Side-chain preferences at the interface of a nanobody with a bacterial acylphosphatase

The target is an acylphosphatase from a gammaproteobacterium, a member of an enzyme family that hydrolyses acyl phosphates. The site combines a helical face with a neighbouring strand, and the binder is a nanobody, numbered sequentially along its chain.

Target sequence: MFHWRYIYSLGNNTYTLSLFIKKHIKVFGKVQGVGYRFWLQTFAIKYGVSGWVKNTTTGEVEALLVGEEEVITNLIEQCYMGPSESNVKYILVDNFKGNCEIKSFEILSTD

Starting nanobody: QVQLQESGGGLVQAGGSLRLSCAVSGSIFSISSMGWYRQAPGKQREFVASIRSSGSTRYRDSVKGRFTISRDNAKNTVYLQMNSLKPEDTAVYYCNAFVYQSSEPLLLRPYWGQGTQVTVSS

Predicted starting complex, target first:
């Protein structure tokens, strides 16, 4: 535990890079107007995931998820369950290459 | 195409044990995780346990310490050992696999088994 925490706090090798990832996702289906963004924000905060979520004008939910790799992967899989009123068809997943300075998880305005 | 077949369900008295198995067949792509969900009558399907290709496991809080998920890569099989069963564990249990397809962009897609009934009598 001490060694693990020391390595993370220094943030200076591939070790640190393999622990934190950034994923851009787009969620298709009955996902707008069903509380999806609030649902995702709630779970992201609970799991220590930073980033953002928003609706798109074409009917999707779009999100940036930043955090520990296994946490992010588990959260993306949970997105298929979603809130009870949702019906997720499929999810596109990409690596995000830009910078994200957000320390919280925010709901953004529609595109 | 991925197909999942569950087995090992049945009727058991409270405090008893069951072991569920799920055999995976078909054209297997990159598997992200395999796991178990359950659905009781009149309720929504809920997460029970999952195991990642890395071997890392995750459990619903209400089953921690009682259920154990494992996999046998040689047999393409995942197992759910269920101990100290309670009437509230009664449900249809579904095996699940999350798969990333190789096309760009990557599509995450779940595959589901047909379900196996677990009934825990008081």

The target's helix presents the acidic E70 and E77 along with T73, N74, I76, Y80 and M81, while its strand runs from K89 to D94. All structures are computed rather than measured, and every effect comes from comparing predicted interfaces. Each variant is built on and judged against the template, the best design so far. Substitutions always refer to the binder.

Q101→E alters a CDR3 residue with no steady target contact. As a result, predicted affinity is neither gained nor lost, and the template stands. The glutamate also finds no partner, although elsewhere the binder's R52 gains a salt bridge to target E70 and its L108 loses contact with target E77.

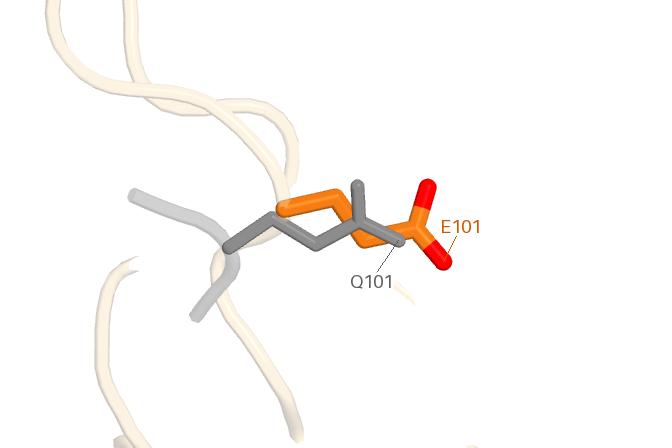
Q101→E, with no target residue near enough to draw; close-ups show the old side chain in gray, the new in orange and target residues in blue. Dashes in these pictures mark polar contacts in a single prediction; a bond that most other predictions lack is treated as absent in the text.

L106→P replaces a CDR3 leucine whose backbone hydrogen-bonds to that of target V93. According to the prediction, the binder becomes better at holding the target, and this variant becomes the template. Proline keeps the bond. Its ring restricts backbone rotation and may hold the loop in a shape suited to pairing with the strand.

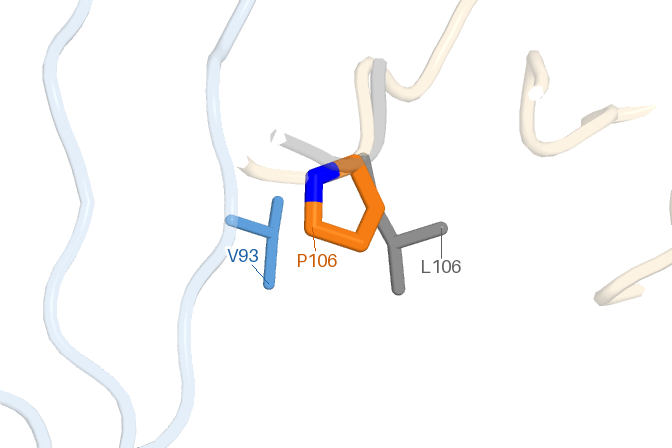
L106→P beside target V93.

F98→I exchanges a CDR3 ring that rests against target E77 and Y80. It can be regarded as a downgrade to predicted binding and is discarded. Isoleucine reaches only Y80, and the binder shifts. Its R45, S50 and R58 gain contacts with the helix, but S32, S56 and Y100 lose their hold on target E77, E70 and V93, respectively. The flat ring probably helps seat the binder on the helix.

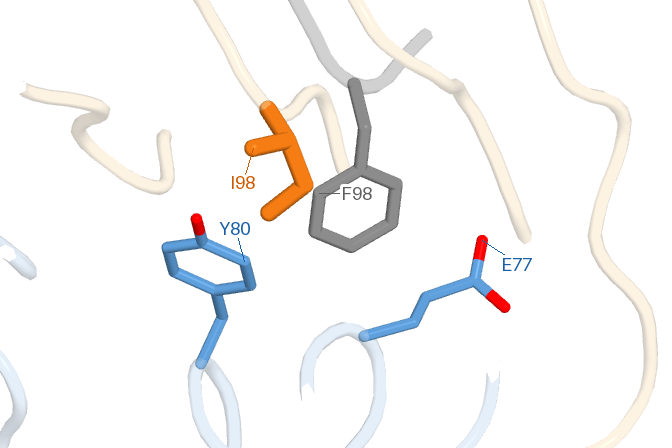
F98→I with target E77 and Y80.

L107→I/P110→L changes CDR3 residues that lie against target Y90 and L92, and against Y80, respectively. Here predicted binding improves, and the pair enters the template. Both keep their partners, and the binder's R109 now leans on Y90. The β-branched isoleucine may favor an extended backbone, and leucine may cover Y80 better, but their contributions cannot be separated.

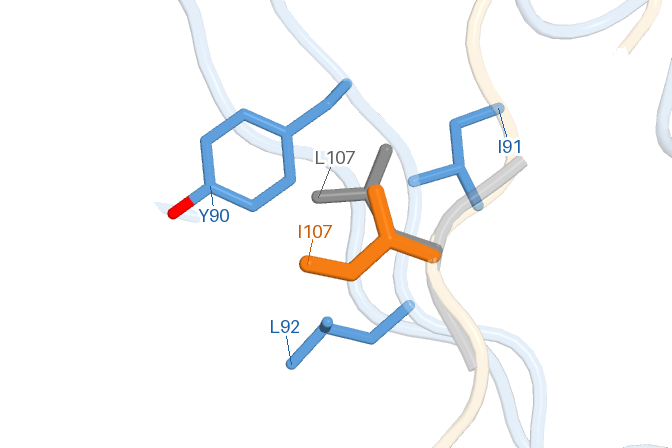
L107→I with target Y90, I91 and L92.

Y100→I/R109→K replaces the CDR3 side chains lying on target V93 and Y90. As a result, much predicted affinity is lost, and the template is retained. I100 has no steady partner, and K109 only grazes target Y80, K89 and Y90. Both lack the flat groups of their predecessors, which may explain the poorer coverage of the strand.

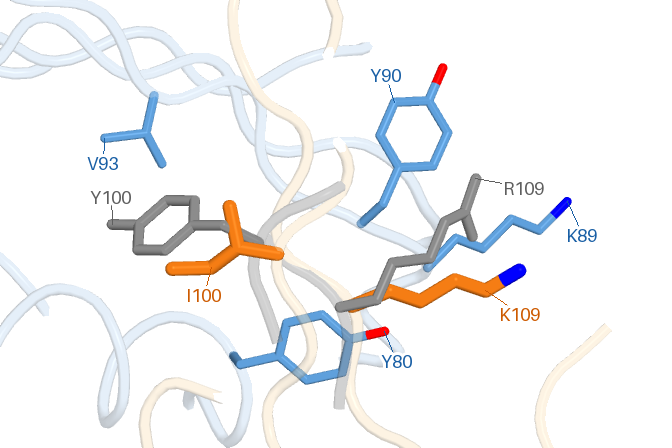
R109→K/Y100→I with target Y80, K89, Y90 and V93.

I107→V/L108→Y alters the contact with target Y90 and L92 and also replaces L108, which presses on Y80 and uses its backbone to hydrogen-bond to Y80 and the I91 backbone. The prediction makes this binder far worse at holding the target, and it is dropped. It cannot be placed reliably, so no contacts can be read. Tyrosine may be too bulky between helix and strand, or valine too small.

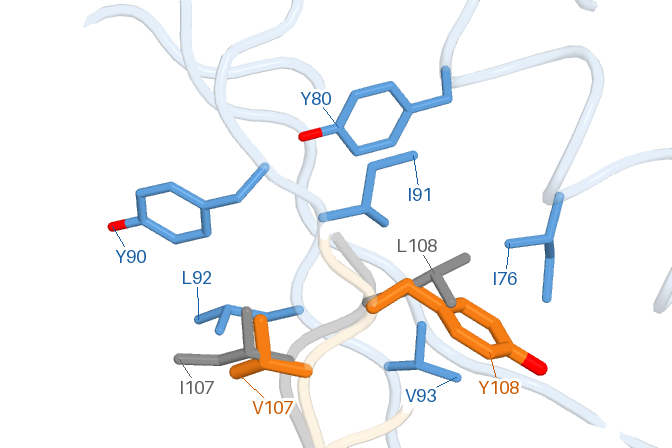
L108→Y/I107→V with target I76, Y80 and Y90 to V93.

S33→I/F98→W changes a CDR1 serine that hydrogen-bonds to target E77, together with the ring on E77 and Y80. This amounts to a large downgrade in predicted binding and is not kept. The model finds no convincing arrangement of the complex. Loss of the hydroxyl and crowding by the larger ring are both plausible causes.

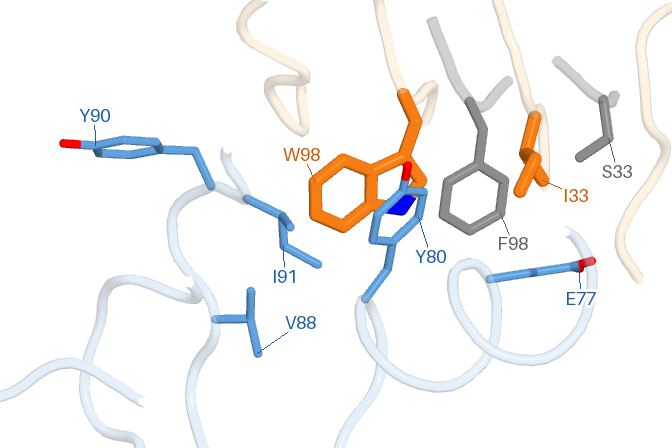
F98→W/S33→I with target E77, Y80, V88, Y90 and I91.

S102→P concerns a CDR3 serine without a lasting target contact. Predicted binding holds, and the template is unchanged. Proline likewise stays clear of the target, and stiffening this part of the loop seems to matter little.

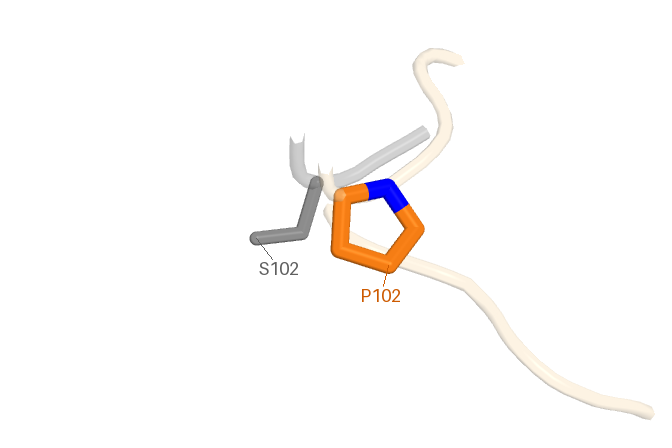
S102→P, with no target residue close enough to draw.

F29→S/S103→G changes residues in CDR1 and CDR3, neither in steady contact with the target. Predicted affinity is gained as a result, and both substitutions join the template. The new residues make no steady contact either, so contacts do not explain the gain. An indirect effect on loop shape is possible.

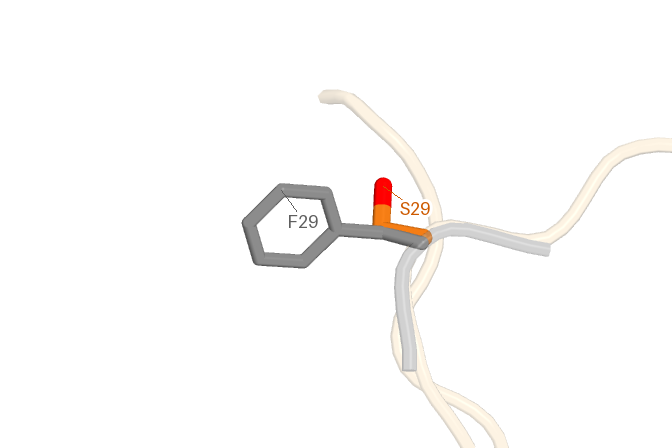
F29→S, with no target residue in range.

P105→G/L110→P replaces a CDR3 proline lying on target L92 and D94 and reverts the leucine on Y80. According to the prediction, the binder holds the target less well, so the template stays. P110 still meets Y80, but G105 loses hold of the strand. Glycine's flexibility and lack of a side chain may be responsible, though the reversion could contribute.

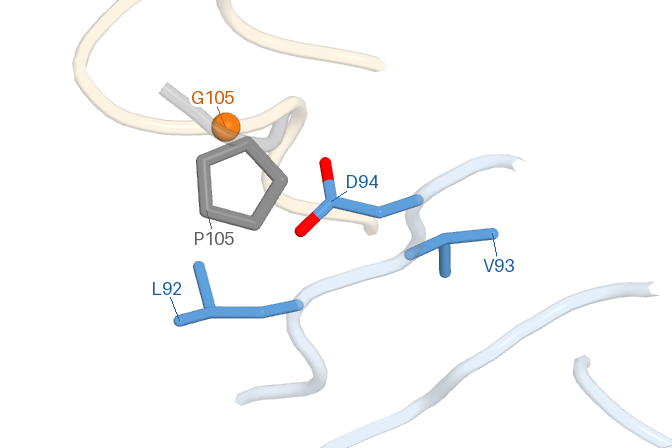
P105→G with target L92, V93 and D94.

S33→Y/P105→V alters the serine bonded to target E77 and the proline on L92 and D94. The pair is a severe downgrade to predicted binding and is set aside. Valine keeps the proline's partners, but Y33 scarcely reaches E77, and the binder's R52 loses its salt bridge to E70 and its packing against N74. This suggests disruption on the helix side, although neither substitution is isolated.

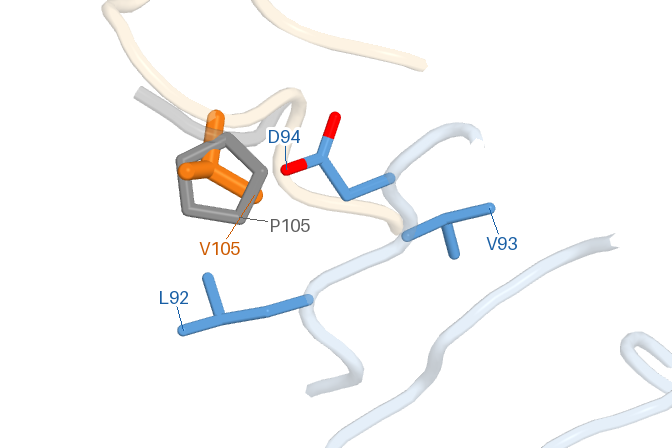
P105→V with target L92, V93 and D94.

S54→N/F98→G changes a CDR2 serine that only brushes target E70 and removes the ring on E77 and Y80. Predicted binding worsens greatly, and the variant is rejected. No dependable placement emerges. A gap left by the ring would agree with the result for F98→I, but an effect of the asparagine cannot be excluded.

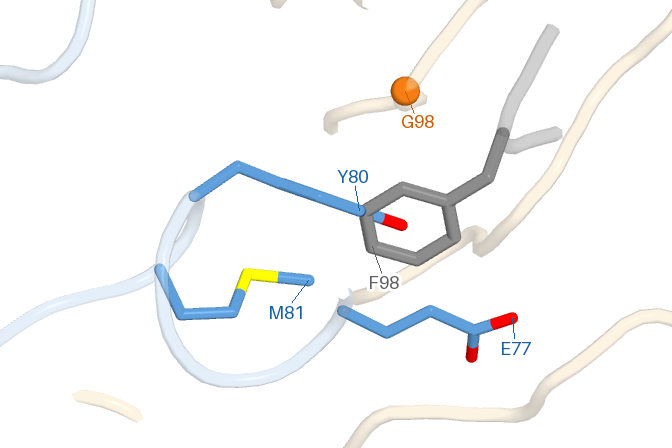
F98→G with target E77, Y80 and M81.

Y100→Q/P105→L replaces residues covering target V93, and L92 and D94, respectively. As a result, predicted affinity falls steeply, and neither is carried forward. Both positions lose steady contact with the target. Their rings may fit this end of the strand in a way that more flexible side chains do not.

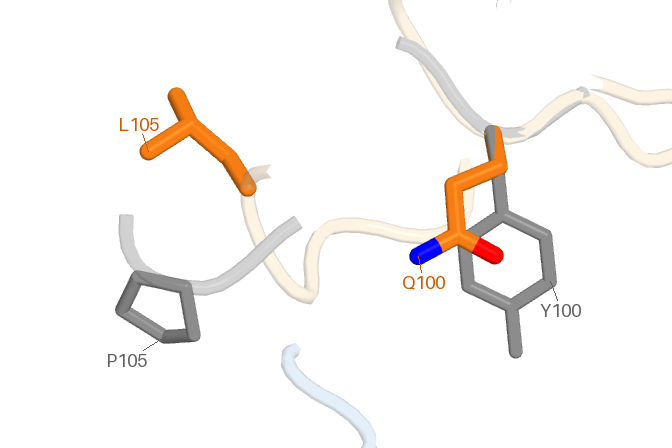
P105→L/Y100→Q, with the old binder laid onto the new pose and no target residue near enough to draw.

I107→L/L108→P changes the residue on target Y90 and L92 and the leucine engaging Y80 and I91. The model makes the binder much worse at holding the target, and the template remains. The complex has no trustworthy pose. Since earlier templates accommodate L107, proline is the likelier cause: it lacks the amide hydrogen that pairing with I91 may require.

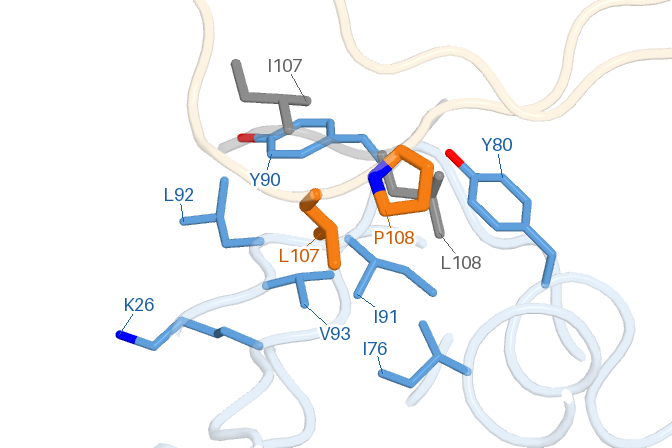
L108→P/I107→L, laid onto the earlier design's pose, with target K26, I76, Y80 and Y90 to V93.

P106→L/I107→L restores the starting residues at the backbone bond to target V93 and the contact with Y90 and L92. This counts as a downgrade to predicted binding and is not adopted. All these contacts persist, so the difference may lie in loop conformation, consistent with the earlier benefit of P106 alone.

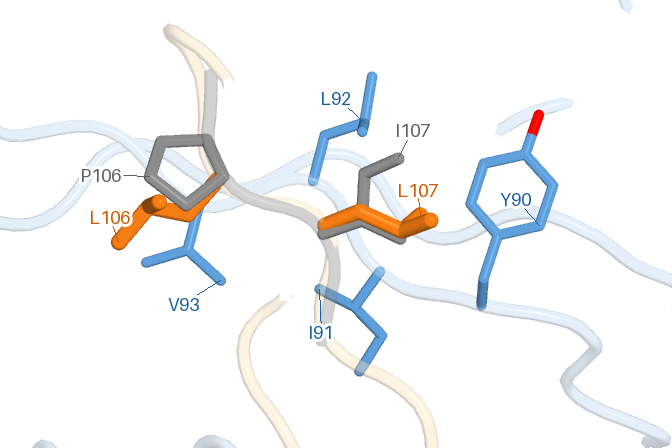
I107→L/P106→L with target Y90 to V93.

S102→P is tried again on the present template, where the serine still has no steady partner. Predicted binding holds, and the serine stays. Proline remains away from the target, and a backbone hydrogen bond gained between binder S33 and target E77 brings no evident benefit.

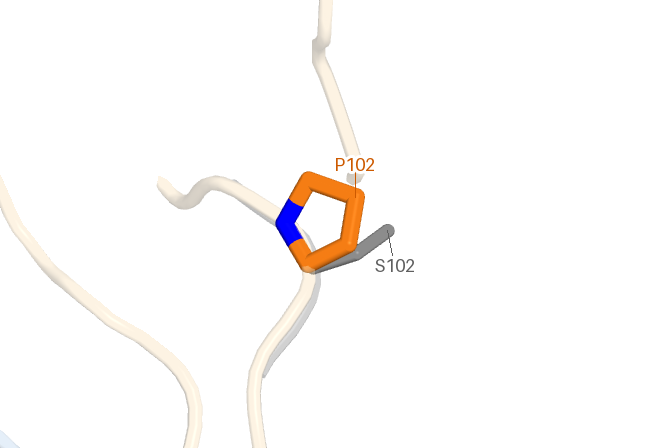
S102→P, again with no target residue in range.

S56→R replaces a CDR2 serine that has no steady contact in this template. Predicted affinity neither rises nor falls, and the template is kept. Arginine lies against target E70 and forms a salt bridge with it, while the binder's R52 loses its packing against N74. That trade, or the modest value of an exposed ion pair, may explain the result.

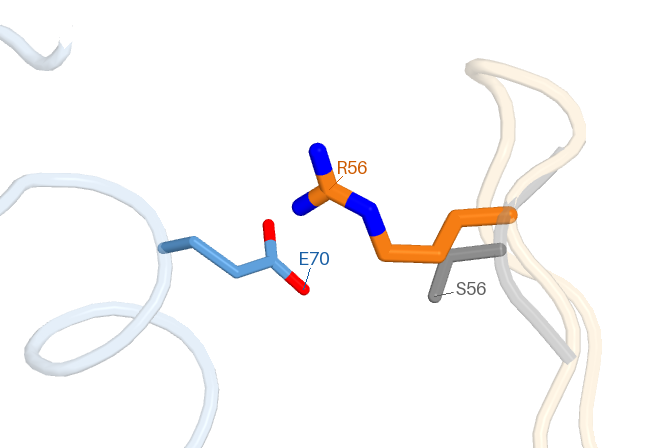
S56→R with target E70.

S32→F exchanges a CDR1 serine hydrogen-bonded to target E77. According to the prediction, the binder becomes worse at holding the target, and the serine is retained. The ring settles against T73, I76 and E77, and binder L108 gains contact with V93. The added packing apparently fails to compensate for depriving a carboxylate of its hydrogen bond.

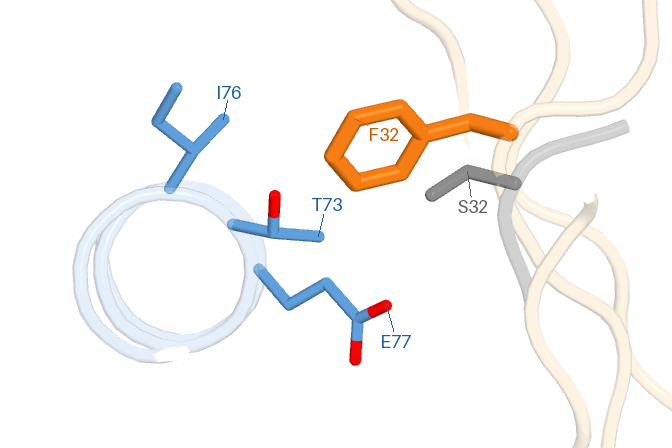
S32→F with target T73, I76 and E77.

S33→G removes the adjacent hydroxyl, also bonded to target E77. It is a downgrade to predicted binding and is not kept. Glycine hardly contacts E77. As isoleucine and tyrosine here also occur in poorer variants, a small hydrogen-bond donor seems the best fit.

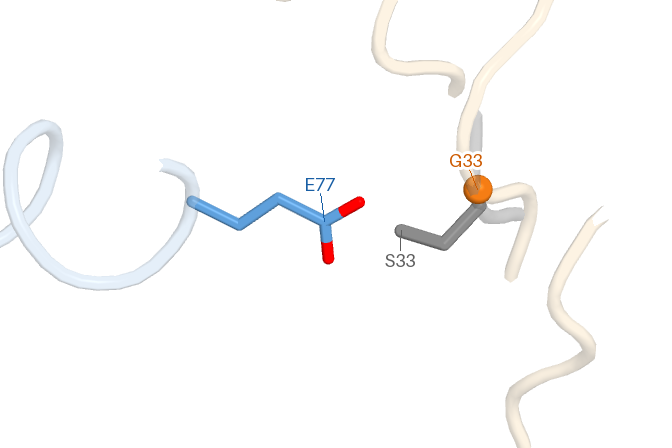
S33→G with target E77.

The best design overall carries F29→S/S103→G/L106→P/L107→I/P110→L. Its predicted binding is far better than that of the starting nanobody, and its interface is modelled with confidence.

Final sequence: QVQLQESGGGLVQAGGSLRLSCAVSGSISSISSMGWYRQAPGKQREFVASIRSSGSTRYRDSVKGRFTISRDNAKNTVYLQMNSLKPEDTAVYYCNAFVYQSGEPPILRLYWGQGTQVTVSS

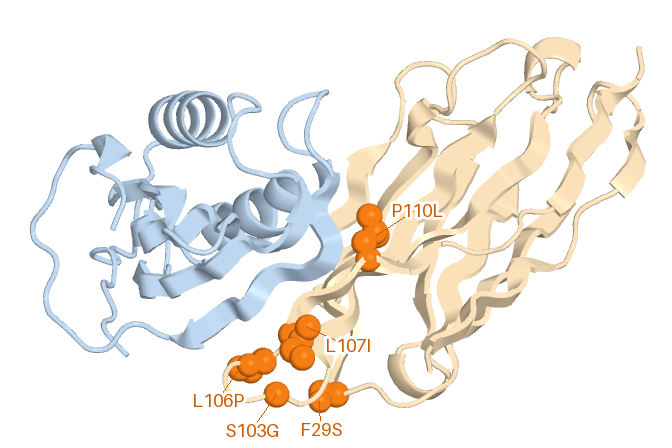
The final complex, with the target in pale blue, the binder in pale orange and side chains that differ from the start as orange spheres.

On the target's helix, the predictions favor small hydroxyl side chains at binder positions 32 and 33 to serve E77, with phenylalanine at 98 across E77 and Y80. R52, never varied, complements the acidic E70 and E77. Along the strand, they favor backbone pairing from P106 and L108 to target V93 and I91, with proline preferred to leucine at 106. Around this pairing, the best design uses Y100, P105, I107 and R109 to cover the strand and L108 and L110 to cover Y80, although these preferences rest on paired substitutions.

The predictions argue against trading the CDR1 hydroxyls for bulk or glycine, or replacing F98. Variants that alter Y100, P105 or L108 also fare poorly, while extra charge at 56 or 101 and proline at 102 offer no predicted gain.